# Editing a minibinder against an H-type lectin domain

The target is an H-type lectin domain protein from Rhodobacterales. Its site spans several strands, neighboring loops and a helical glutamate, faced by two helices of a 79-residue minibinder.

Target sequence: MQRAMSESLSYISIDQGREQLFSHFDTDGEMWTGSGPRQVSTRITFNNAFAGPPAVNVSISMWDVGRSANLRAEILAQNISSDGFDMVFRTWGDSQIARIGADWIAIGAAVDPTLWQVDGA

Starting binder: SNNRLNENGAPILTLAQMKESARHIAESQKSFAEEMGYSPERVEKQKRFAKEDVRQKAEYRGFEGDLDELDKIIDEIMQ

Predicted structure:
């Protein structure tokens, strides 16, 4: 078998999903009732791991906020690895954040398809 | 192996995976509370909130196992 024919660029893999980060309006949680710097973080595990850390974009897709204070919101991906990342949402000041949902997409190098292990679903 | 998907299109988490998630939530909130210098009363509330957040994630992900095991992880980390 001639390995030179497999020197093409790595395959690109795309993974994506949706996550509910929190809902604090019915629990009187800190994002809804608190003040000052506040944060929620959750780990997202990719459905299929990448060959190395992918590029990740996170976007708020649902926000439910109080009307009496300015909306202050930051969402980001941290600790990106081949198998996942931390989805982090931050607020501060007197912001009142009842619920946040987010979409994410990851794009990166695929694990070699000939080594892929397929489970039934 | 990949987990089965639930009605939200998200992989259903096993007990081991939910325990990992609970650890992450508890550790991140504990670390943040310490960094921000939350009062002891506010820190105590963070434990209740972490348990609620873990239960919400369990519900969203279709977890069907024992929620008390997840509460224990929160208690151990956020003493």
């Amino acid at each position: 078998m001639q390995r030179a024919m497999s020197e093409s660029l790595s395959y690109i893999s795309i993974d994506q999903g949706r996550e509910q980060l929190f809902s604090h309006f019915d629990t009187d949680g800190e994002m809804w009732t608190g003040s000052g710097p506040r944060q929620v973080s959750t780990r997202i595990t990719f459905n299929n791991a990448f060959a190395g850390p992918p590029a990740v974009n996170v976007s708020i897709s649902m926000w439910d906020v109080g009307r009496s204070a300015n909306l202050r919101a930051e969402i980001l991906a941290q600790n990106i690895s081949s198998d996942g990342f931390d989805m982090v949402f931050r607020t501060w000041g007197d912001s009142q954040i009842a619920r946040i949902g987010a979409d994410w997409i990851a794009i990166g190098a695929a694990v070699d398809p000939t080594l892929w292990q397929v489970d039934g679903a | 192996s990949n987990n089965r998907l639930n009605e939200n299109g998200a992989p259903i988490l096993t007990l081991a995976q939910m325990k990992e998630s609970a650890r992450h939530i508890a550790e991140s909130q504990k670390s943040f509370a310490e960094e921000m210098g939350y009062s002891p009363e506010r820190v105590e509330k963070q434990k209740r909130f972490a348990k609620e957040d873990v239960r919400q994630k369990a519900e969203y992900r279709g977890f069907e196992g024992d929620l008390d095991e997840l509460d224990k992880i929160i208690d151990e980390i956020m003493q």

All structures and binding outcomes here come from computation, and none is measured. Each round edits the reference, the best design so far. Residues are the binder's unless labeled as the target's.

## 1. p.Pro11Arg + p.Met36Glu

Loop residue Pro11 grazes target Asn47, and Met36 in helix 1 packs on target Pro37. Against the starting design, this variant wins on predicted affinity and becomes the reference. Arg11 packs on Asn47, while Glu36 keeps the proline contact. Arginine's reach may help, but the edits' contributions cannot be separated.

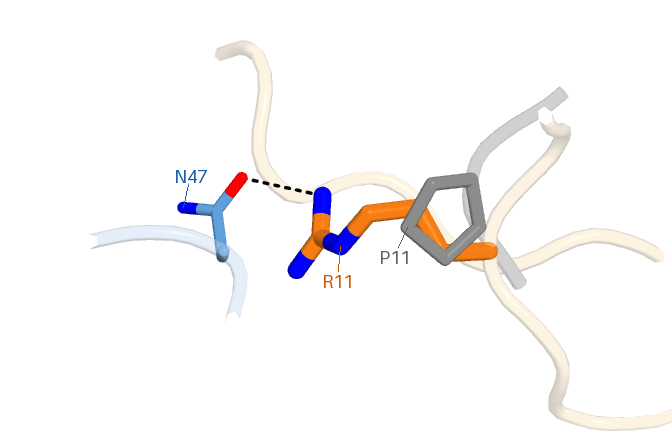
The p.Pro11Arg edit beside target Asn47, with the old side chain gray, the new one orange and the target's residues blue. Dashes in these pictures mark polar contacts in a single prediction; the text goes by what most predictions agree on, which may be fewer bonds.

## 2. p.Glu36Gln + p.Glu52Met

Glu36 rests on target Pro37, and Glu52 in helix 2 on target Thr27. Following these edits, predicted binding is greatly reduced, so the reference stays. Both replacements keep those contacts, leaving the drop unexplained, though each removes a negative charge.

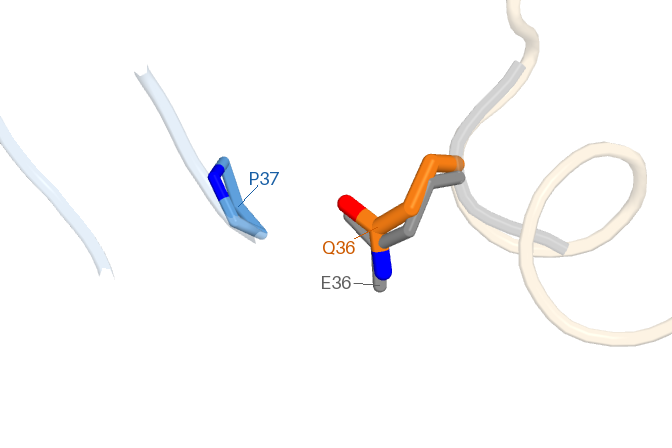
The p.Glu36Gln edit beside target Pro37.

## 3. p.Glu52Ser + p.Asp53Asn

Glu52 lies against target Thr27, and Asp53 hydrogen-bonds to the target's His24. Together, the edits have little effect on predicted binding and are not kept. Ser52 hardly reaches Thr27, while Asn53 preserves the hydrogen bond. Neither acid appears essential.

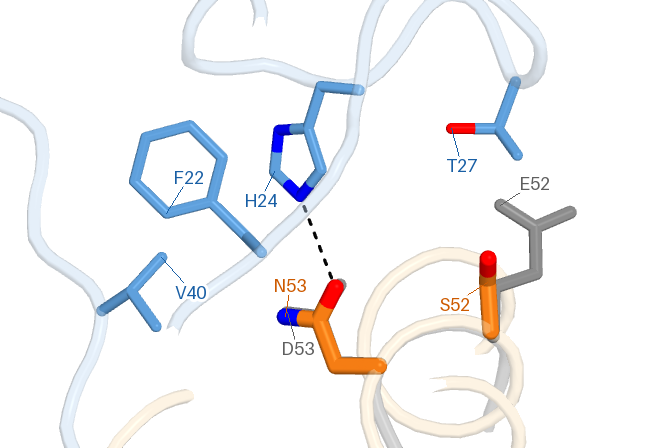
The p.Glu52Ser and p.Asp53Asn edits with target Phe22, His24, Thr27 and Val40.

## 4. p.Arg48Phe + p.Phe49Leu

In helix 2, Arg48 brushes target Thr27, and Phe49 packs on target Gly29 and Glu30. The computed binding call is essentially no change, and the reference stands. Phe48 finds no lasting contact, and binder Gln46 loses its hydrogen bond to Glu30. Leu49 covers the same residues as phenylalanine, suggesting that a ring is optional there.

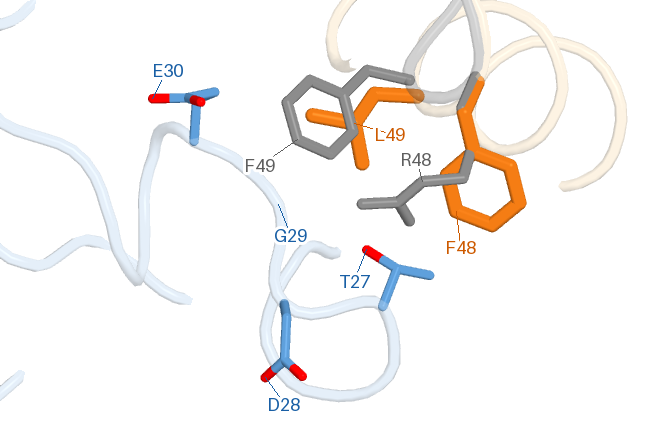
The p.Arg48Phe and p.Phe49Leu edits with target Thr27, Asp28, Gly29 and Glu30.

## 5. p.Phe32Glu

Phe32 in helix 1 lies across target Pro37, Arg38 and Gln39. Against the reference, the variant loses heavily on predicted affinity and is discarded. It has no reliable modelled pose. Glutamate probably cannot replace the ring's broad nonpolar surface, even with an arginine nearby.

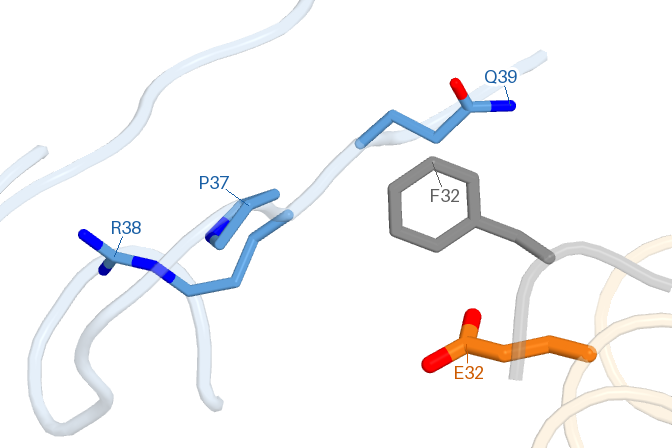
The p.Phe32Glu edit with target Pro37, Arg38 and Gln39.

## 6. p.Arg42Gly + p.Arg61Met

Both arginines sit in helix 2. Arg42 packs and forms a salt bridge with target Glu30 and hydrogen-bonds to the backbone of target Ser35, despite the like charge of target Arg38 nearby. Arg61 pairs with target Glu19.

Following the edits, predicted binding falls sharply, and both are dropped. Gly42 makes no stable contact, Met61 only skims Glu19, and binder His24 trades its hydrogen bond to target Ser41 for one to target Asp86. Losing both salt bridges is a plausible cause, and glycine may also loosen the helix.

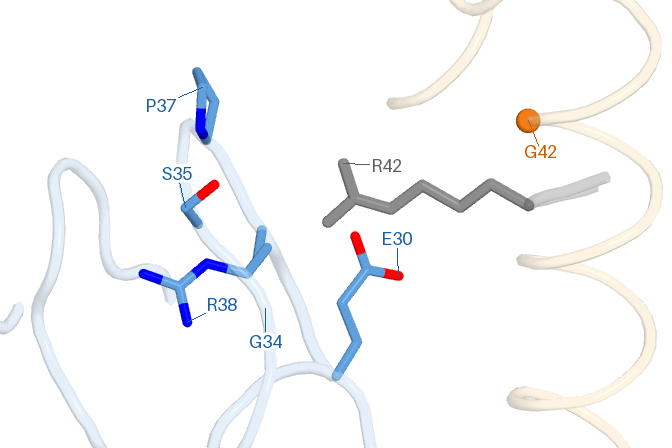
The p.Arg42Gly edit with target Glu30, Gly34, Ser35, Pro37 and Arg38.

## 7. p.Tyr60Trp + p.Arg61Asn

Tyr60 in helix 2 covers target Arg18, Glu19 and Gln20, next to Arg61's salt bridge. These edits leave predicted binding about level and are not adopted. Trp60 covers the same stretch, while Asn61 scarcely meets Glu19. Either the bridge is dispensable or the larger ring offsets its loss.

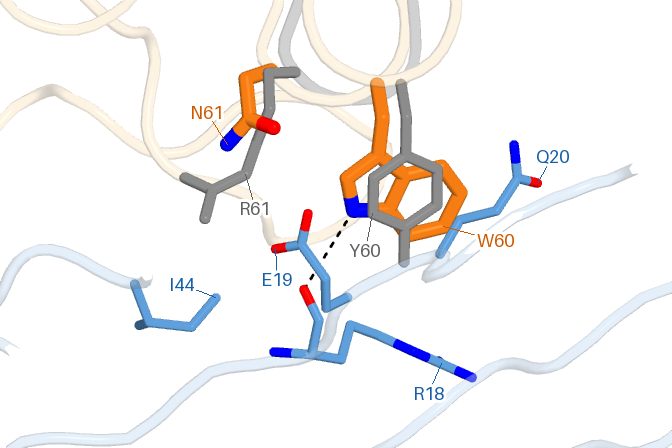
The p.Tyr60Trp and p.Arg61Asn edits with target Arg18, Glu19, Gln20 and Ile44.

## 8. p.Phe32Leu + p.Lys57Arg

Phe32 spans target Pro37 through Gln39. Lys57 in helix 2 hydrogen-bonds to target Thr42 and the backbone of target Arg43. The computed call is a large loss, so the reference holds.

Leu32 retains only target Arg38. Arg57 keeps the Thr42 bond and adds a salt bridge to target Glu19, but loses the backbone bond. Reduced coverage at position 32 would fit round 5, although either edit could be responsible.

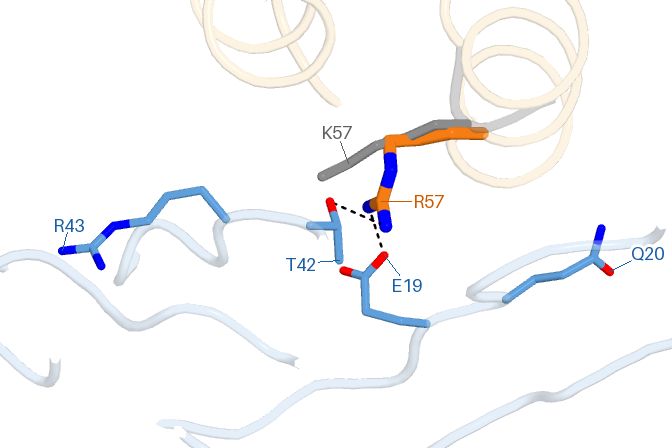
The p.Lys57Arg edit with target Glu19, Gln20, Thr42 and Arg43.

## 9. p.Arg42Asn + p.Gln56Asp

Arg42 links target Glu30 and Ser35, while Gln56 in helix 2 packs on target Ser23 and hydrogen-bonds to its backbone. The variant loses to the reference on predicted affinity and is set aside. Asn42 hardly touches Glu30, Asp56 has no steady partner, and the binder shifts on the target. Both replacements may simply be too short.

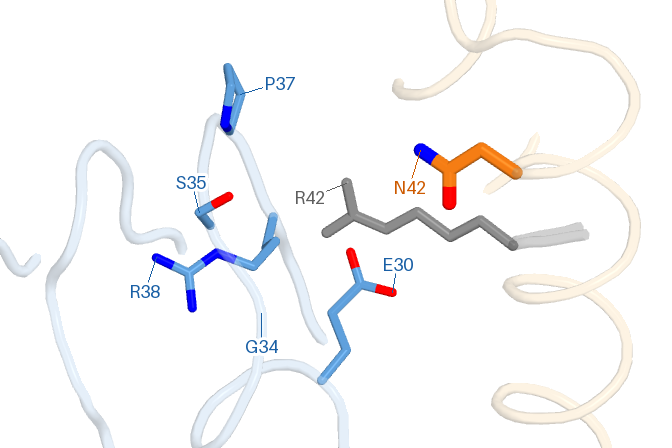
The p.Arg42Asn edit with target Glu30, Gly34, Ser35, Pro37 and Arg38.

## 10. p.Asp53Leu

Asp53 hydrogen-bonds to the target's His24. Following this edit, predicted binding is enhanced, and the variant becomes the reference. Leu53 gives up that bond and packs on target Phe22 and Val40, while binder Phe49 picks up target Met31 and Val40. This nonpolar patch likely suits leucine better than aspartate or asparagine, which are costly to strip of water.

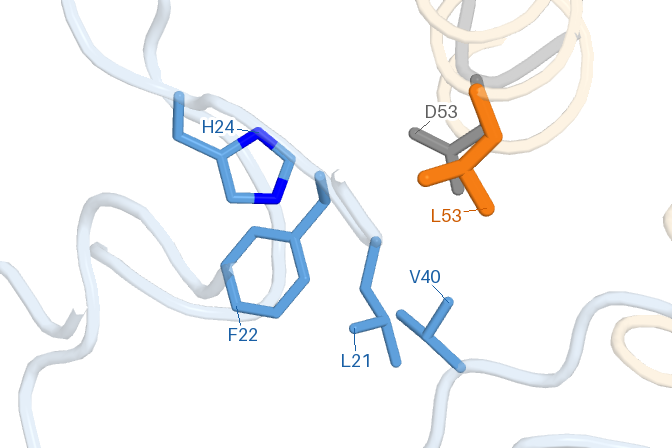
The p.Asp53Leu edit with target Leu21, Phe22, His24 and Val40.

## 11. p.Ile25Tyr + p.Gln29Lys

In helix 1, Ile25 lightly touches target Ser41 and Thr42, and Gln29 hydrogen-bonds to the backbone of target Gln39. The pair improves predicted binding and is carried forward as the reference.

Tyr25 packs on Ser41 and Thr42 and hydrogen-bonds to the latter. Lys29 keeps the backbone bond and adds a salt bridge to target Glu30. Either may contribute, apparently outweighing some packing lost by binder Arg42 and Phe49.

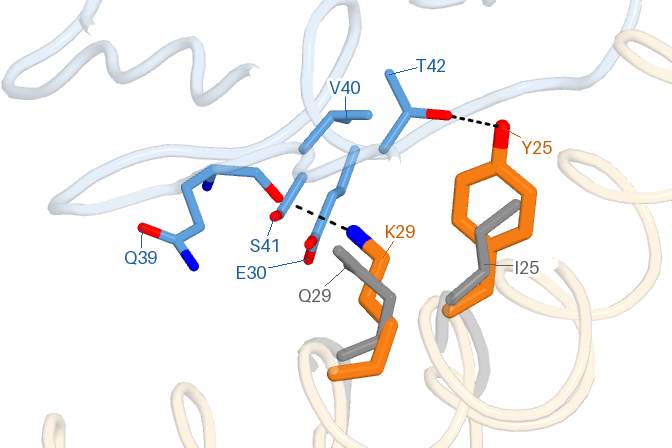
The p.Ile25Tyr and p.Gln29Lys edits with target Glu30, Gln39, Val40, Ser41 and Thr42.

## 12. p.Lys29Tyr + p.Phe49His

Lys29 engages target Glu30 and the Gln39 backbone, and Phe49 packs on Glu30. The computed call is a steep loss, and neither edit is kept. Tyr29 rests on target Val40 without lysine's polar bonds, and His49 makes no sustained contact. Both edits withdraw partners from Glu30, which may explain the result.

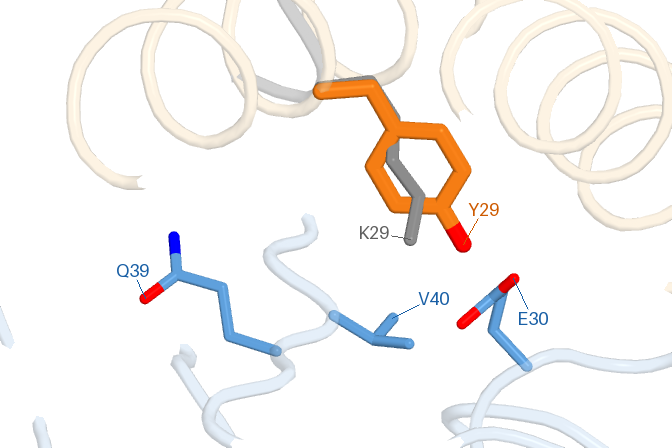
The p.Lys29Tyr edit with target Glu30, Gln39 and Val40.

## 13. p.His24Arg

The binder's His24, in helix 1, hydrogen-bonds to target Ser41 and packs against it and target Thr42, Arg43 and Asp86. The variant falls far below the reference in predicted affinity and is discarded. No dependable pose emerges. Arginine may be too long for this niche, or be repelled by Arg43.

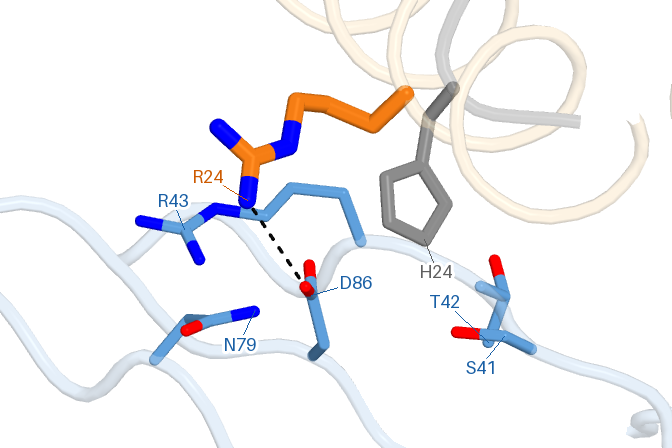
The p.His24Arg edit with target Ser41, Thr42, Arg43, Asn79 and Asp86.

## 14. p.Glu52Gln

Glu52 now only grazes target Thr27. Following the edit, predicted binding is essentially unaltered, and the reference remains. Gln52 makes the same marginal contact, so charge here seems to matter little, consistent with round 3.

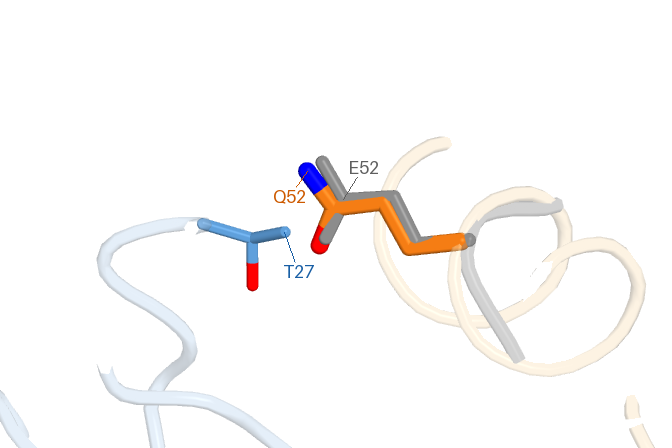
The p.Glu52Gln edit beside target Thr27.

## 15. p.Arg42Ser

Arg42 still binds target Glu30 and the Ser35 backbone. Introduced alone, the edit severely impairs predicted binding and is dropped. Serine makes no steady contact, and binder Lys29 also loses its bonds to target Glu30 and Gln39. Arginine's length and charge probably anchor this region, in keeping with rounds 6 and 9.

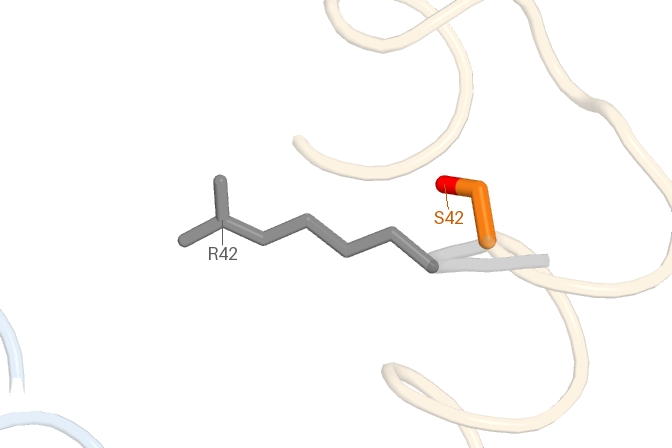
The p.Arg42Ser edit, with the old binder laid onto the new pose and no target residue close enough to draw.

## 16. p.Arg48Met + p.Arg61Leu

Arg48 has no stable target contact, while Arg61 pairs with target Glu19. The computed call is a major loss, leaving the reference in place. Neither replacement engages the target. Binder Tyr60 loses Glu19, and binder Arg11 loses target Asp15 and Asn47. The missing Arg61 bridge is an incomplete explanation, since round 7 tolerates its absence alongside Trp60.

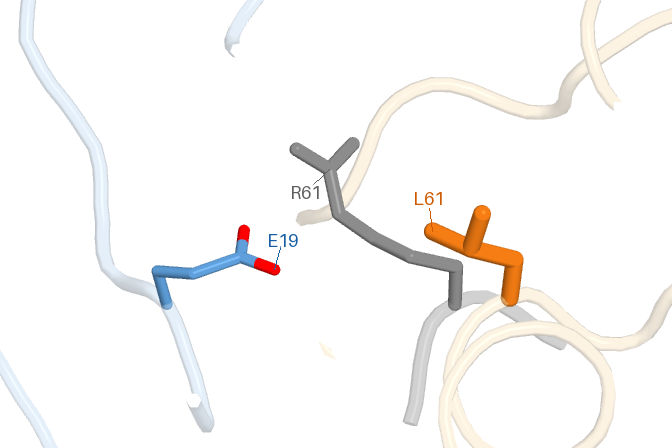
The p.Arg61Leu edit beside target Glu19.

## 17. p.Phe32Tyr + p.Gln46Asn

Phe32 covers target Pro37 through Gln39, and Gln46 in helix 2 hydrogen-bonds to target Glu30. This variant loses on predicted affinity, so the reference stands. Tyr32 keeps the packing, while the shorter Asn46 barely reaches Glu30. Round 4 loses that bond without evident cost, so tyrosine's added hydroxyl may also matter.

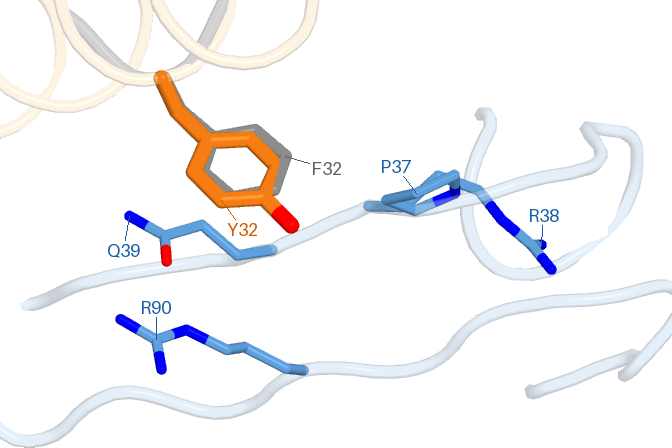
The p.Phe32Tyr edit with target Pro37, Arg38, Gln39 and Arg90.

## The final design

The best design comes from round 11 and carries p.Pro11Arg + p.Ile25Tyr + p.Gln29Lys + p.Met36Glu + p.Asp53Leu. It is predicted to bind far better than the start, with a confidently modelled interface.

Final binder: SNNRLNENGARILTLAQMKESARHYAESKKSFAEEEGYSPERVEKQKRFAKELVRQKAEYRGFEGDLDELDKIIDEIMQ

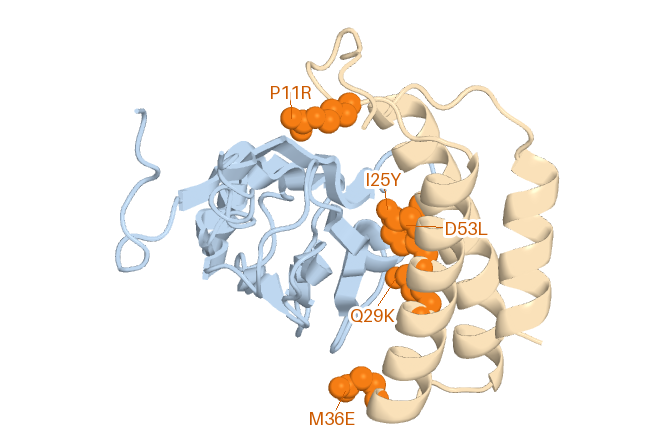
The final complex, with the target pale blue, the binder pale orange and side chains that differ from the start as orange spheres.

## What this target wants

The predictions favor keeping binder His24 against target Ser41, Phe32 across target Pro37 through Gln39, and Arg42 reaching target Glu30 and Ser35. At position 53, they favor nonpolar leucine against target Phe22 and Val40.

Two pairs are favored without individual credit. Tyr25 with Lys29 adds ring packing on target Thr42 and a second positive partner for Glu30. Arg11 with Glu36 reaches target Asp15 and Asn47 while keeping Pro37 covered. Gln56, Lys57, an aromatic residue at 60 and Arg61 extend the modelled interface along the strands.

The predictions argue against arginine at 24, glutamate at 32 and short side chains at 42. Nonpolar replacements at 61 also fare poorly, though only tested with other edits. Position 52 accepts glutamine, but a peripheral contact does not make every edit there safe.